Biochemist: The target is a SiaC family regulatory phosphoprotein domain-containing protein from Chlorobiales.

Target sequence: MNNLSVNPTKTTPQISFNADSGVLEVSGQSYPESAVEFYQPIMDWLNQFFSNSTKQVELNFKLNYFNTSSSKCILNILRLFEKAHAEGKPVKVNWYHHEADEQMQETGEEFAEHLTMPFKVISFK

Starting nanobody, numbered sequentially along its chain: QVQLVESGGGLVQAGGSLRLSCAASGFTVYSYNMAWYRQAPGKEREWVAAISMRRGITKYADSVKGRFTISRDNAKNTVYLQMNSLKPEDTAVYYCYVDVDRDYWGQGTQVTVSA

Computed backbone of the complex, before any changes:
Amino acid sequence: MNNLSVNPTKTTPQISFNADSGVLEVSGQSYPESAVEFYQPIMDWLNQFFSNSTKQVELNFKLNYFNTSSSKCILNILRLFEKAHAEGKPVKVNWYHHEADEQMQETGEEFAEHLTMPFKVISFK
Amino acid sequence: QVQLVESGGGLVQAGGSLRLSCAASGFTVYSYNMAWYRQAPGKEREWVAAISMRRGITKYADSVKGRFTISRDNAKNTVYLQMNSLKPEDTAVYYCYVDVDRDYWGQGTQVTVSA
Repeated sequence: MNNLSVNPTKTTPQISFNADSGVLEVSGQSYPESAVEFYQPIMDWLNQFFSNSTKQVELNFKLNYFNTSSSKCILNILRLFEKAHAEGKPVKVNWYHHEADEQMQETGEEFAEHLTMPFKVISFK
Repeated sequence: QVQLVESGGGLVQAGGSLRLSCAASGFTVYSYNMAWYRQAPGKEREWVAAISMRRGITKYADSVKGRFTISRDNAKNTVYLQMNSLKPEDTAVYYCYVDVDRDYWGQGTQVTVSA
């Protein structure tokens, strides 16, 4: 299947999903006018990926900001990975935050403590 | 150094119980999602149960729901798998797993369930 690549805008993150390596990345910031419309192709790609592959997949979030509607879409992505994990698929999630960004750290920890798949909260300078 | 050491396996009759332990060092079990896997002879390793960091939310494979319980003791830095109502199909090597800076697996502990 093809990779998914979406260039960032002022209001939407960069999407870099590599089907061959299983390395999936969401980076930047997210406050689109319609989060559902922005994230729908991402959900469609992920559903196809999990239907066609059993390789290990690593999902990296490198976000410095996102609004409430994006948060709901992000949670739906995480729940899709949690379902795949429960079906025996090898998934991992890495949640990156700048070391000074306590709120992004707390958000990642809040997601992690409600999910059972491998989920790491990683600080960077 | 991260290390996982499983214990508590053995031979048990069907319907019996065992409690597996995973003693962890080099990280705190409170701060990482952890899991048990198992591998029967000639089969792929399969996920059995998981416990989330901090809150300790638990999830189970359908084949073990209602019979197995994952738990942890933060003071002993240890994760447990209580296995009740054991069946011959539960016969496998059981592995503790964590992803800290890479995947870590214990050496495994054999569980054998006789009819």

Structural biologist: Every structure and binding outcome here comes from computation rather than experiment.

Biochemist: M53, in the binder's CDR2, rests against A112 and E113 on a target helix. Can you tell me whether M53→R damages the interface?

Structural biologist: Yes, binding likely suffers, so the starting design remains the incumbent. Arginine might seem suited to the nearby glutamates, but no reliable pose emerges to explain the loss.

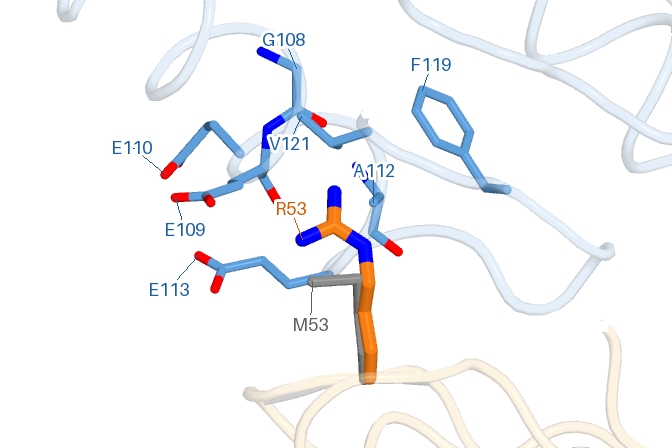
M53→R overlaid on the earlier pose near target E109, A112 and E113, with the old side chain gray, the new orange and target residues blue. Here and below, any dashes link polar atoms that lie close in one sampled model; only those that persist from model to model count as bonds in the text.

Biochemist: D99 in CDR3 forms salt bridges with target K92 and K120. Is the D99→L design predicted to bind more strongly?

Structural biologist: Yes, it appears to bind far more strongly and becomes the incumbent. L99 lies against target P118 and K120, and binder D101 gains a backbone hydrogen bond to K120. Covering the proline ring and the lysine's hydrocarbon stem may be worth more than the lost charge pairs.

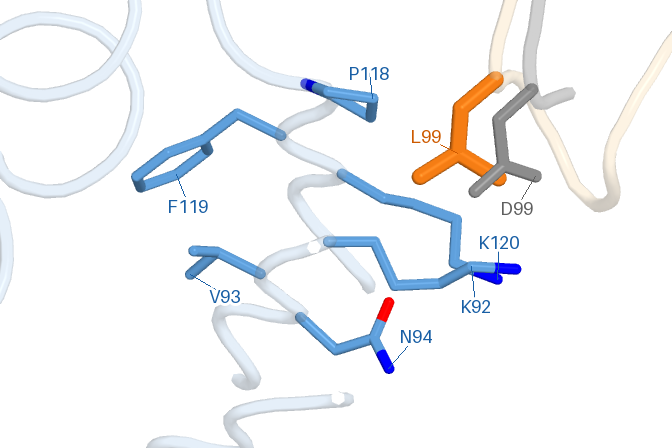
D99→L beside target K92, P118 and K120.

Biochemist: S52 in CDR2 hydrogen-bonds to the backbone of target E113, while R102 in CDR3 has no lasting target contact. What's the likely effect of S52→N with R102→L?

Structural biologist: Likely a large loss in binding, with no dependable pose. Asparagine may be too big for serine's place, though either mutation could be responsible.

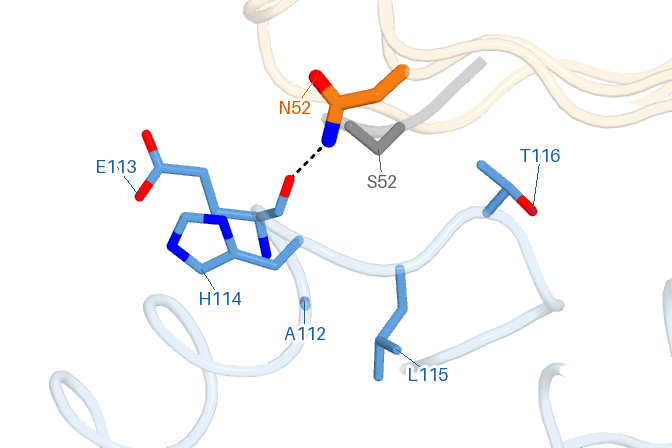
S52→N beside target E113 and H114.

Biochemist: R55 in CDR2 pairs with target E113 and hydrogen-bonds to H114; V100 in CDR3 only grazes target K120. If built, would R55→K with V100→D beat the incumbent?

Structural biologist: Probably not; it is predicted to fall far short. Its placement is uncertain, so contacts cannot say which mutation hurts.

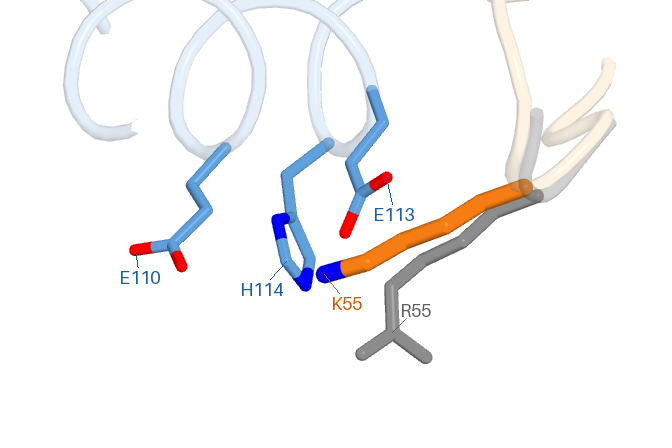
R55→K overlaid on the earlier pose near target E113 and H114.

Biochemist: N33 in CDR1 hydrogen-bonds to the target backbone at L115 and M117 and touches T116. Any binding penalty from N33→I together with R55→K?

Structural biologist: Yes, a heavy predicted penalty, and no settled pose. Isoleucine's side chain cannot make those hydrogen bonds, which may contribute.

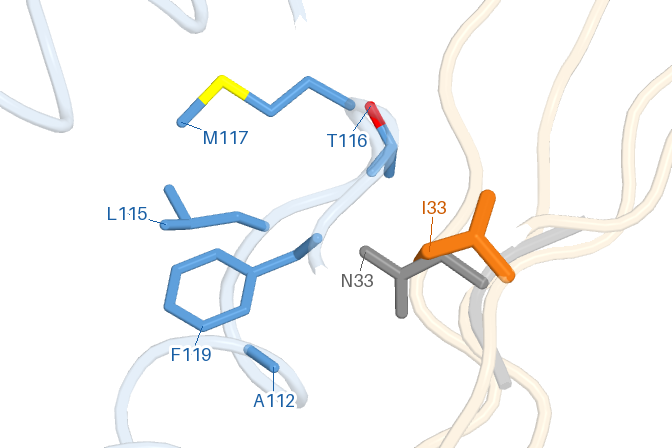
N33→I overlaid on the earlier pose near target L115, T116 and M117.

Biochemist: The incumbent's M53 contacts target E109, A112 and E113. Does M53→E damage the interface?

Structural biologist: Yes, predicted binding suffers badly. The geometry is unresolved, but repulsion from the two target glutamates is plausible.

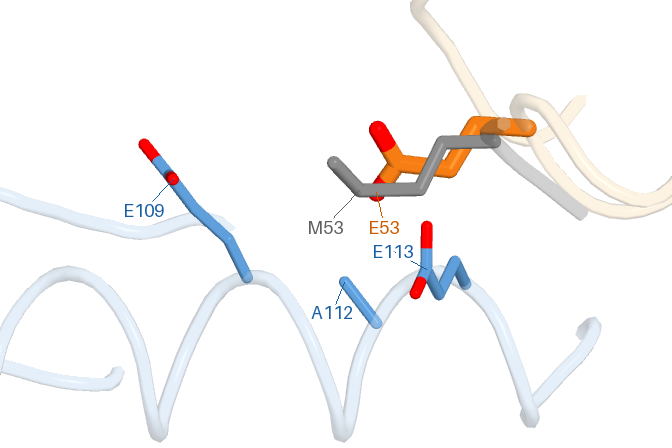
M53→E beside target E109, A112 and E113.

Biochemist: R54 in CDR2 forms salt bridges with target E109 and E113, next to binder R55 on E113 and H114. Is R54→S with R55→Y predicted to bind more strongly?

Structural biologist: No, it appears to bind far more weakly and cannot be placed reliably. Removing two positive charges probably suits this acidic helix poorly.

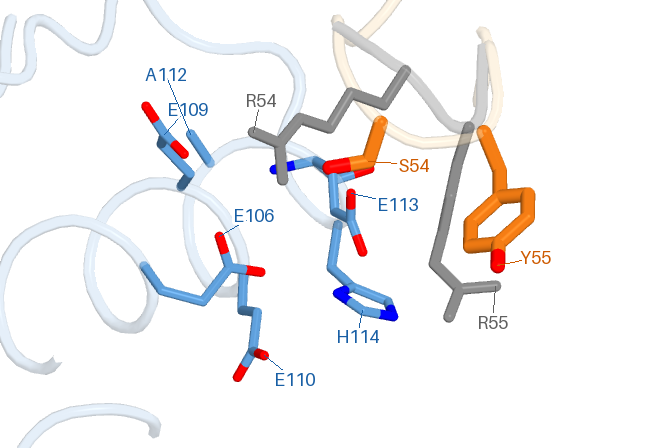
R54→S and R55→Y overlaid on the earlier pose near target E109, E113 and H114.

Biochemist: K59 in CDR2 makes a salt bridge with target E82 and leans on T116. What should we expect from K59→N with R55→Y?

Structural biologist: A large predicted loss in binding, without a clear pose. Both mutations remove a salt-bridging charge, so both may contribute.

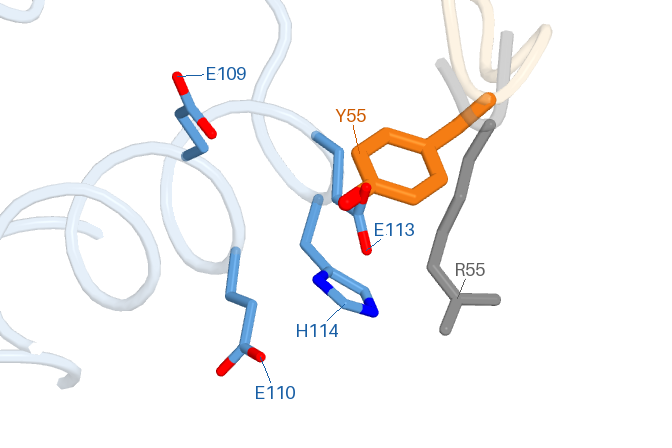
R55→Y overlaid on the earlier pose near target E113 and H114.

Biochemist: Binder N33 holds the target's loop backbone, and binder M53 meets its acidic helix. Would N33→A with M53→E beat the incumbent?

Structural biologist: Probably not; modelled binding falls far short, with no trustworthy pose. M53→E already does badly alone, so alanine's own cost is unknown.

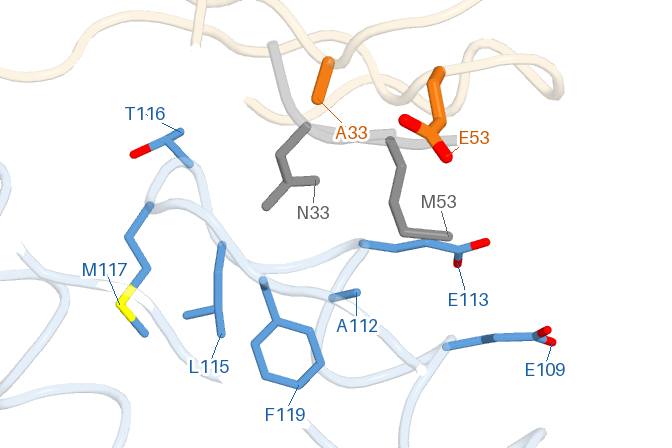
N33→A and M53→E beside target E109, E113, L115 and M117.

Biochemist: Binder R54 pairs with target E109 and E113, and binder D101 has that backbone hydrogen bond to target K120. Any penalty from R54→G with D101→E?

Structural biologist: Yes, a large one is predicted, and the pose is uncertain. Glycine gives up the salt bridges and may loosen CDR2, though D101→E could matter too.

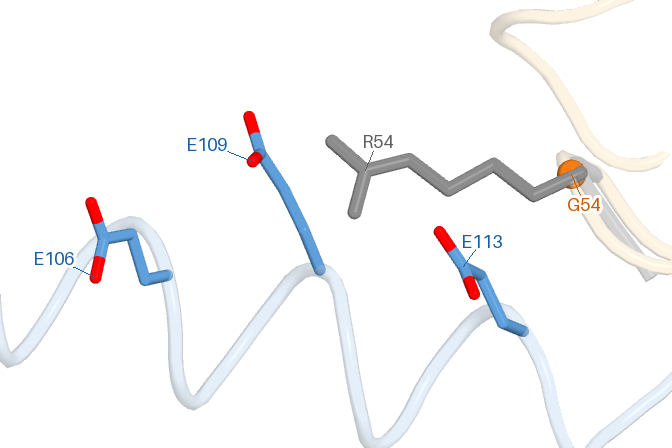
R54→G beside target E106, E109 and E113.

Biochemist: Binder K59 spans target E82 and T116. Does K59→H alone harm the interface?

Structural biologist: Yes, binding is expected to suffer greatly. H59 touches and hydrogen-bonds to both residues, but the salt bridge is gone. That suggests a mostly neutral histidine cannot replace lysine's charge.

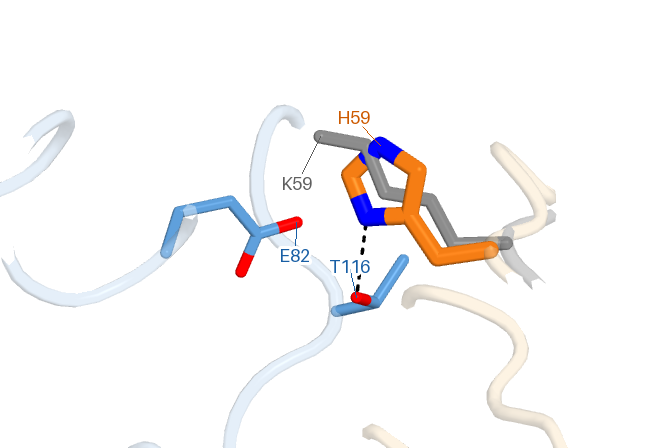
K59→H beside target E82 and T116.

Biochemist: Binder M53 lies against target E109, A112 and E113, while binder R55 engages E113 and H114. Is M53→R with R55→K predicted to bind more strongly?

Structural biologist: Yes, it appears far stronger, and both mutations join L99 in the incumbent. R53 keeps contact with target A112 and E113, adding a salt bridge to E109 and a hydrogen bond to the F119 backbone. K55 retains the H114 hydrogen bond but loses the E113 salt bridge.

R53's new bonds plausibly help, yet M53→R alone does worse in the starting design. Its value may depend on L99, K55 or both, so neither mutation earns sole credit.

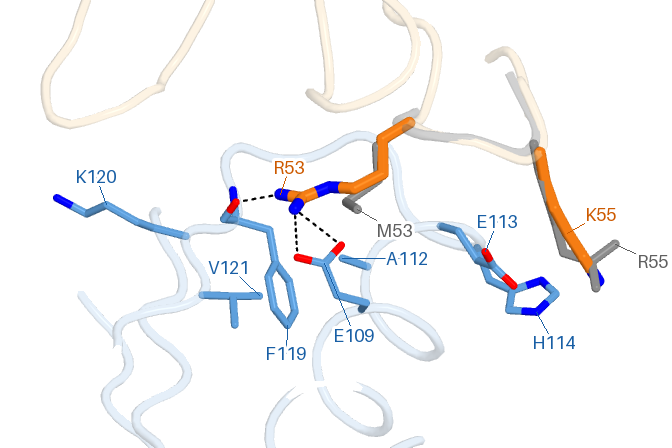
M53→R and R55→K beside target E109, E113, H114 and F119.

Biochemist: Binder R54 now pairs with target E106, E109 and E113, and binder L99 sits on target P118. What's the likely effect of R54→G with L99→D?

Structural biologist: Likely a steep loss in binding, with no reliable pose. It probably sacrifices both attraction to the helix and nonpolar contact with the proline.

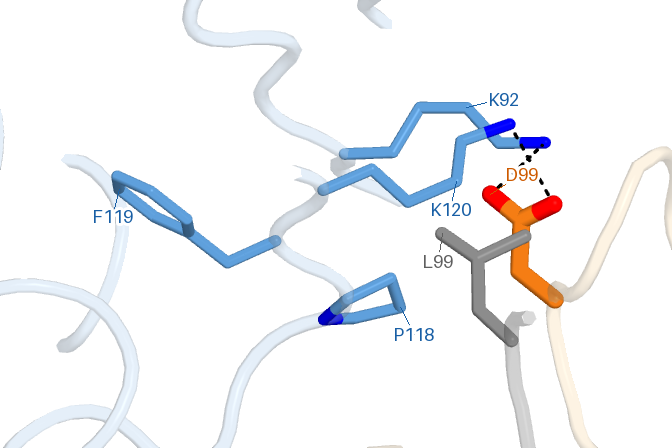
L99→D beside target K92, P118 and K120.

Biochemist: Y97 in CDR3 also rests on target P118. Would a Y97→S design outdo the incumbent?

Structural biologist: Probably not; it is predicted to trail far behind. The arrangement is unclear, but serine is presumably too small to replace the ring against the proline.

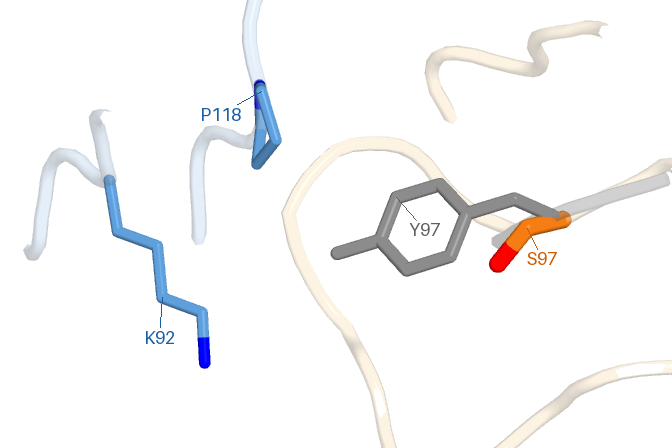
Y97→S overlaid on the earlier pose near target K92 and P118.

Biochemist: Binder S52 bonds to the backbone of target E113, and binder R54 reaches three glutamates. Any penalty from S52→P with R54→T?

Structural biologist: Yes, a severe predicted penalty, with no convincing pose. Proline removes the hydroxyl and may distort the loop, while threonine removes the charge; their shares are unknown.

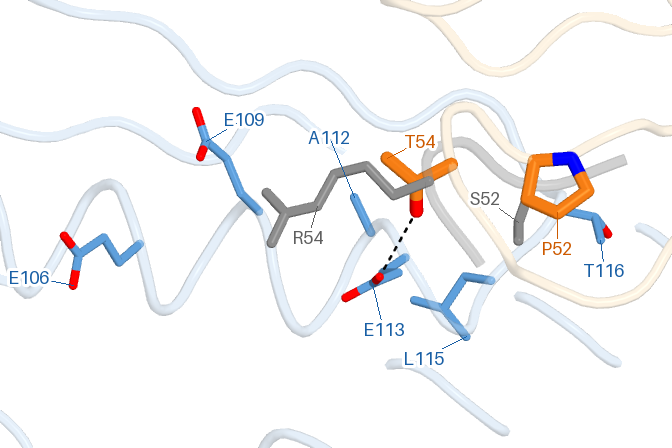
S52→P and R54→T beside target E106, E109 and E113.

Biochemist: Starting from those same contacts, does S52→D with R54→K damage the interface?

Structural biologist: Yes, predicted binding drops sharply, and placement is again uncertain. Aspartate may be repelled by target E113, and lysine may not span the glutamates as arginine does.

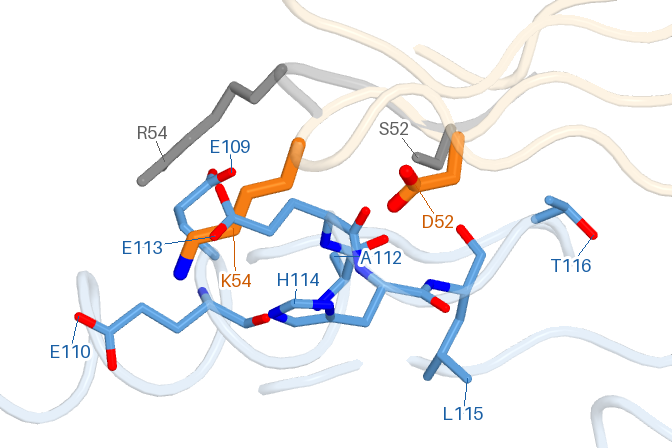
S52→D and R54→K overlaid on the earlier pose near target E109 and E113.

Biochemist: Which design comes out best overall?

Structural biologist: The one carrying M53→R, R55→K and D99→L. It has a confidently modelled interface and is predicted to bind far better than the start.

Its sequence: QVQLVESGGGLVQAGGSLRLSCAASGFTVYSYNMAWYRQAPGKEREWVAAISRRKGITKYADSVKGRFTISRDNAKNTVYLQMNSLKPEDTAVYYCYVLVDRDYWGQGTQVTVSA

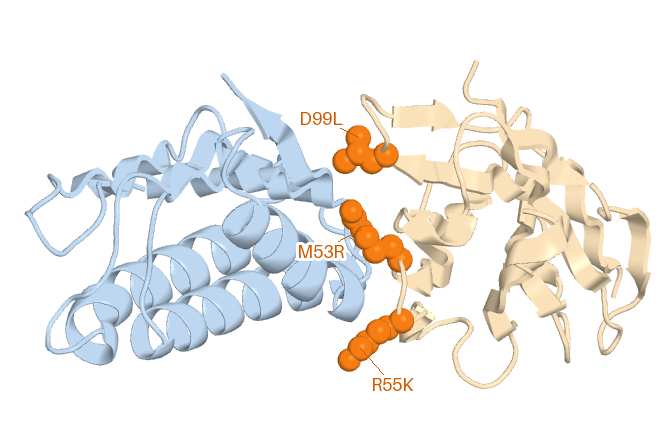
The whole final complex, target pale blue and binder pale orange, with binder R53, K55 and L99 as orange spheres.

Biochemist: What does this target want from a binder?

Structural biologist: The predictions favor a positively charged CDR2: R53 and R54 facing the helix bearing target E106, E109 and E113, K55 beside target H114, and K59 paired with target E82. R53 is favored only in the company of K55 and L99. In CDR3, they favor aromatic Y97 and nonpolar L99 over target P118, even at the price of salt bridges.

The best model also keeps small polar side chains, binder N33 and S52, bonded to the target backbone, although neither is mutated alone. Framework W47 rests on target H85 and A86, binder A50 touches target T116, and binder D101 and D103 engage target K120 and K92, respectively.

The predictions argue against putting acid beside the acidic helix, stripping CDR2 of its positive charges, or replacing the residues covering the target's proline with small polar or acidic ones.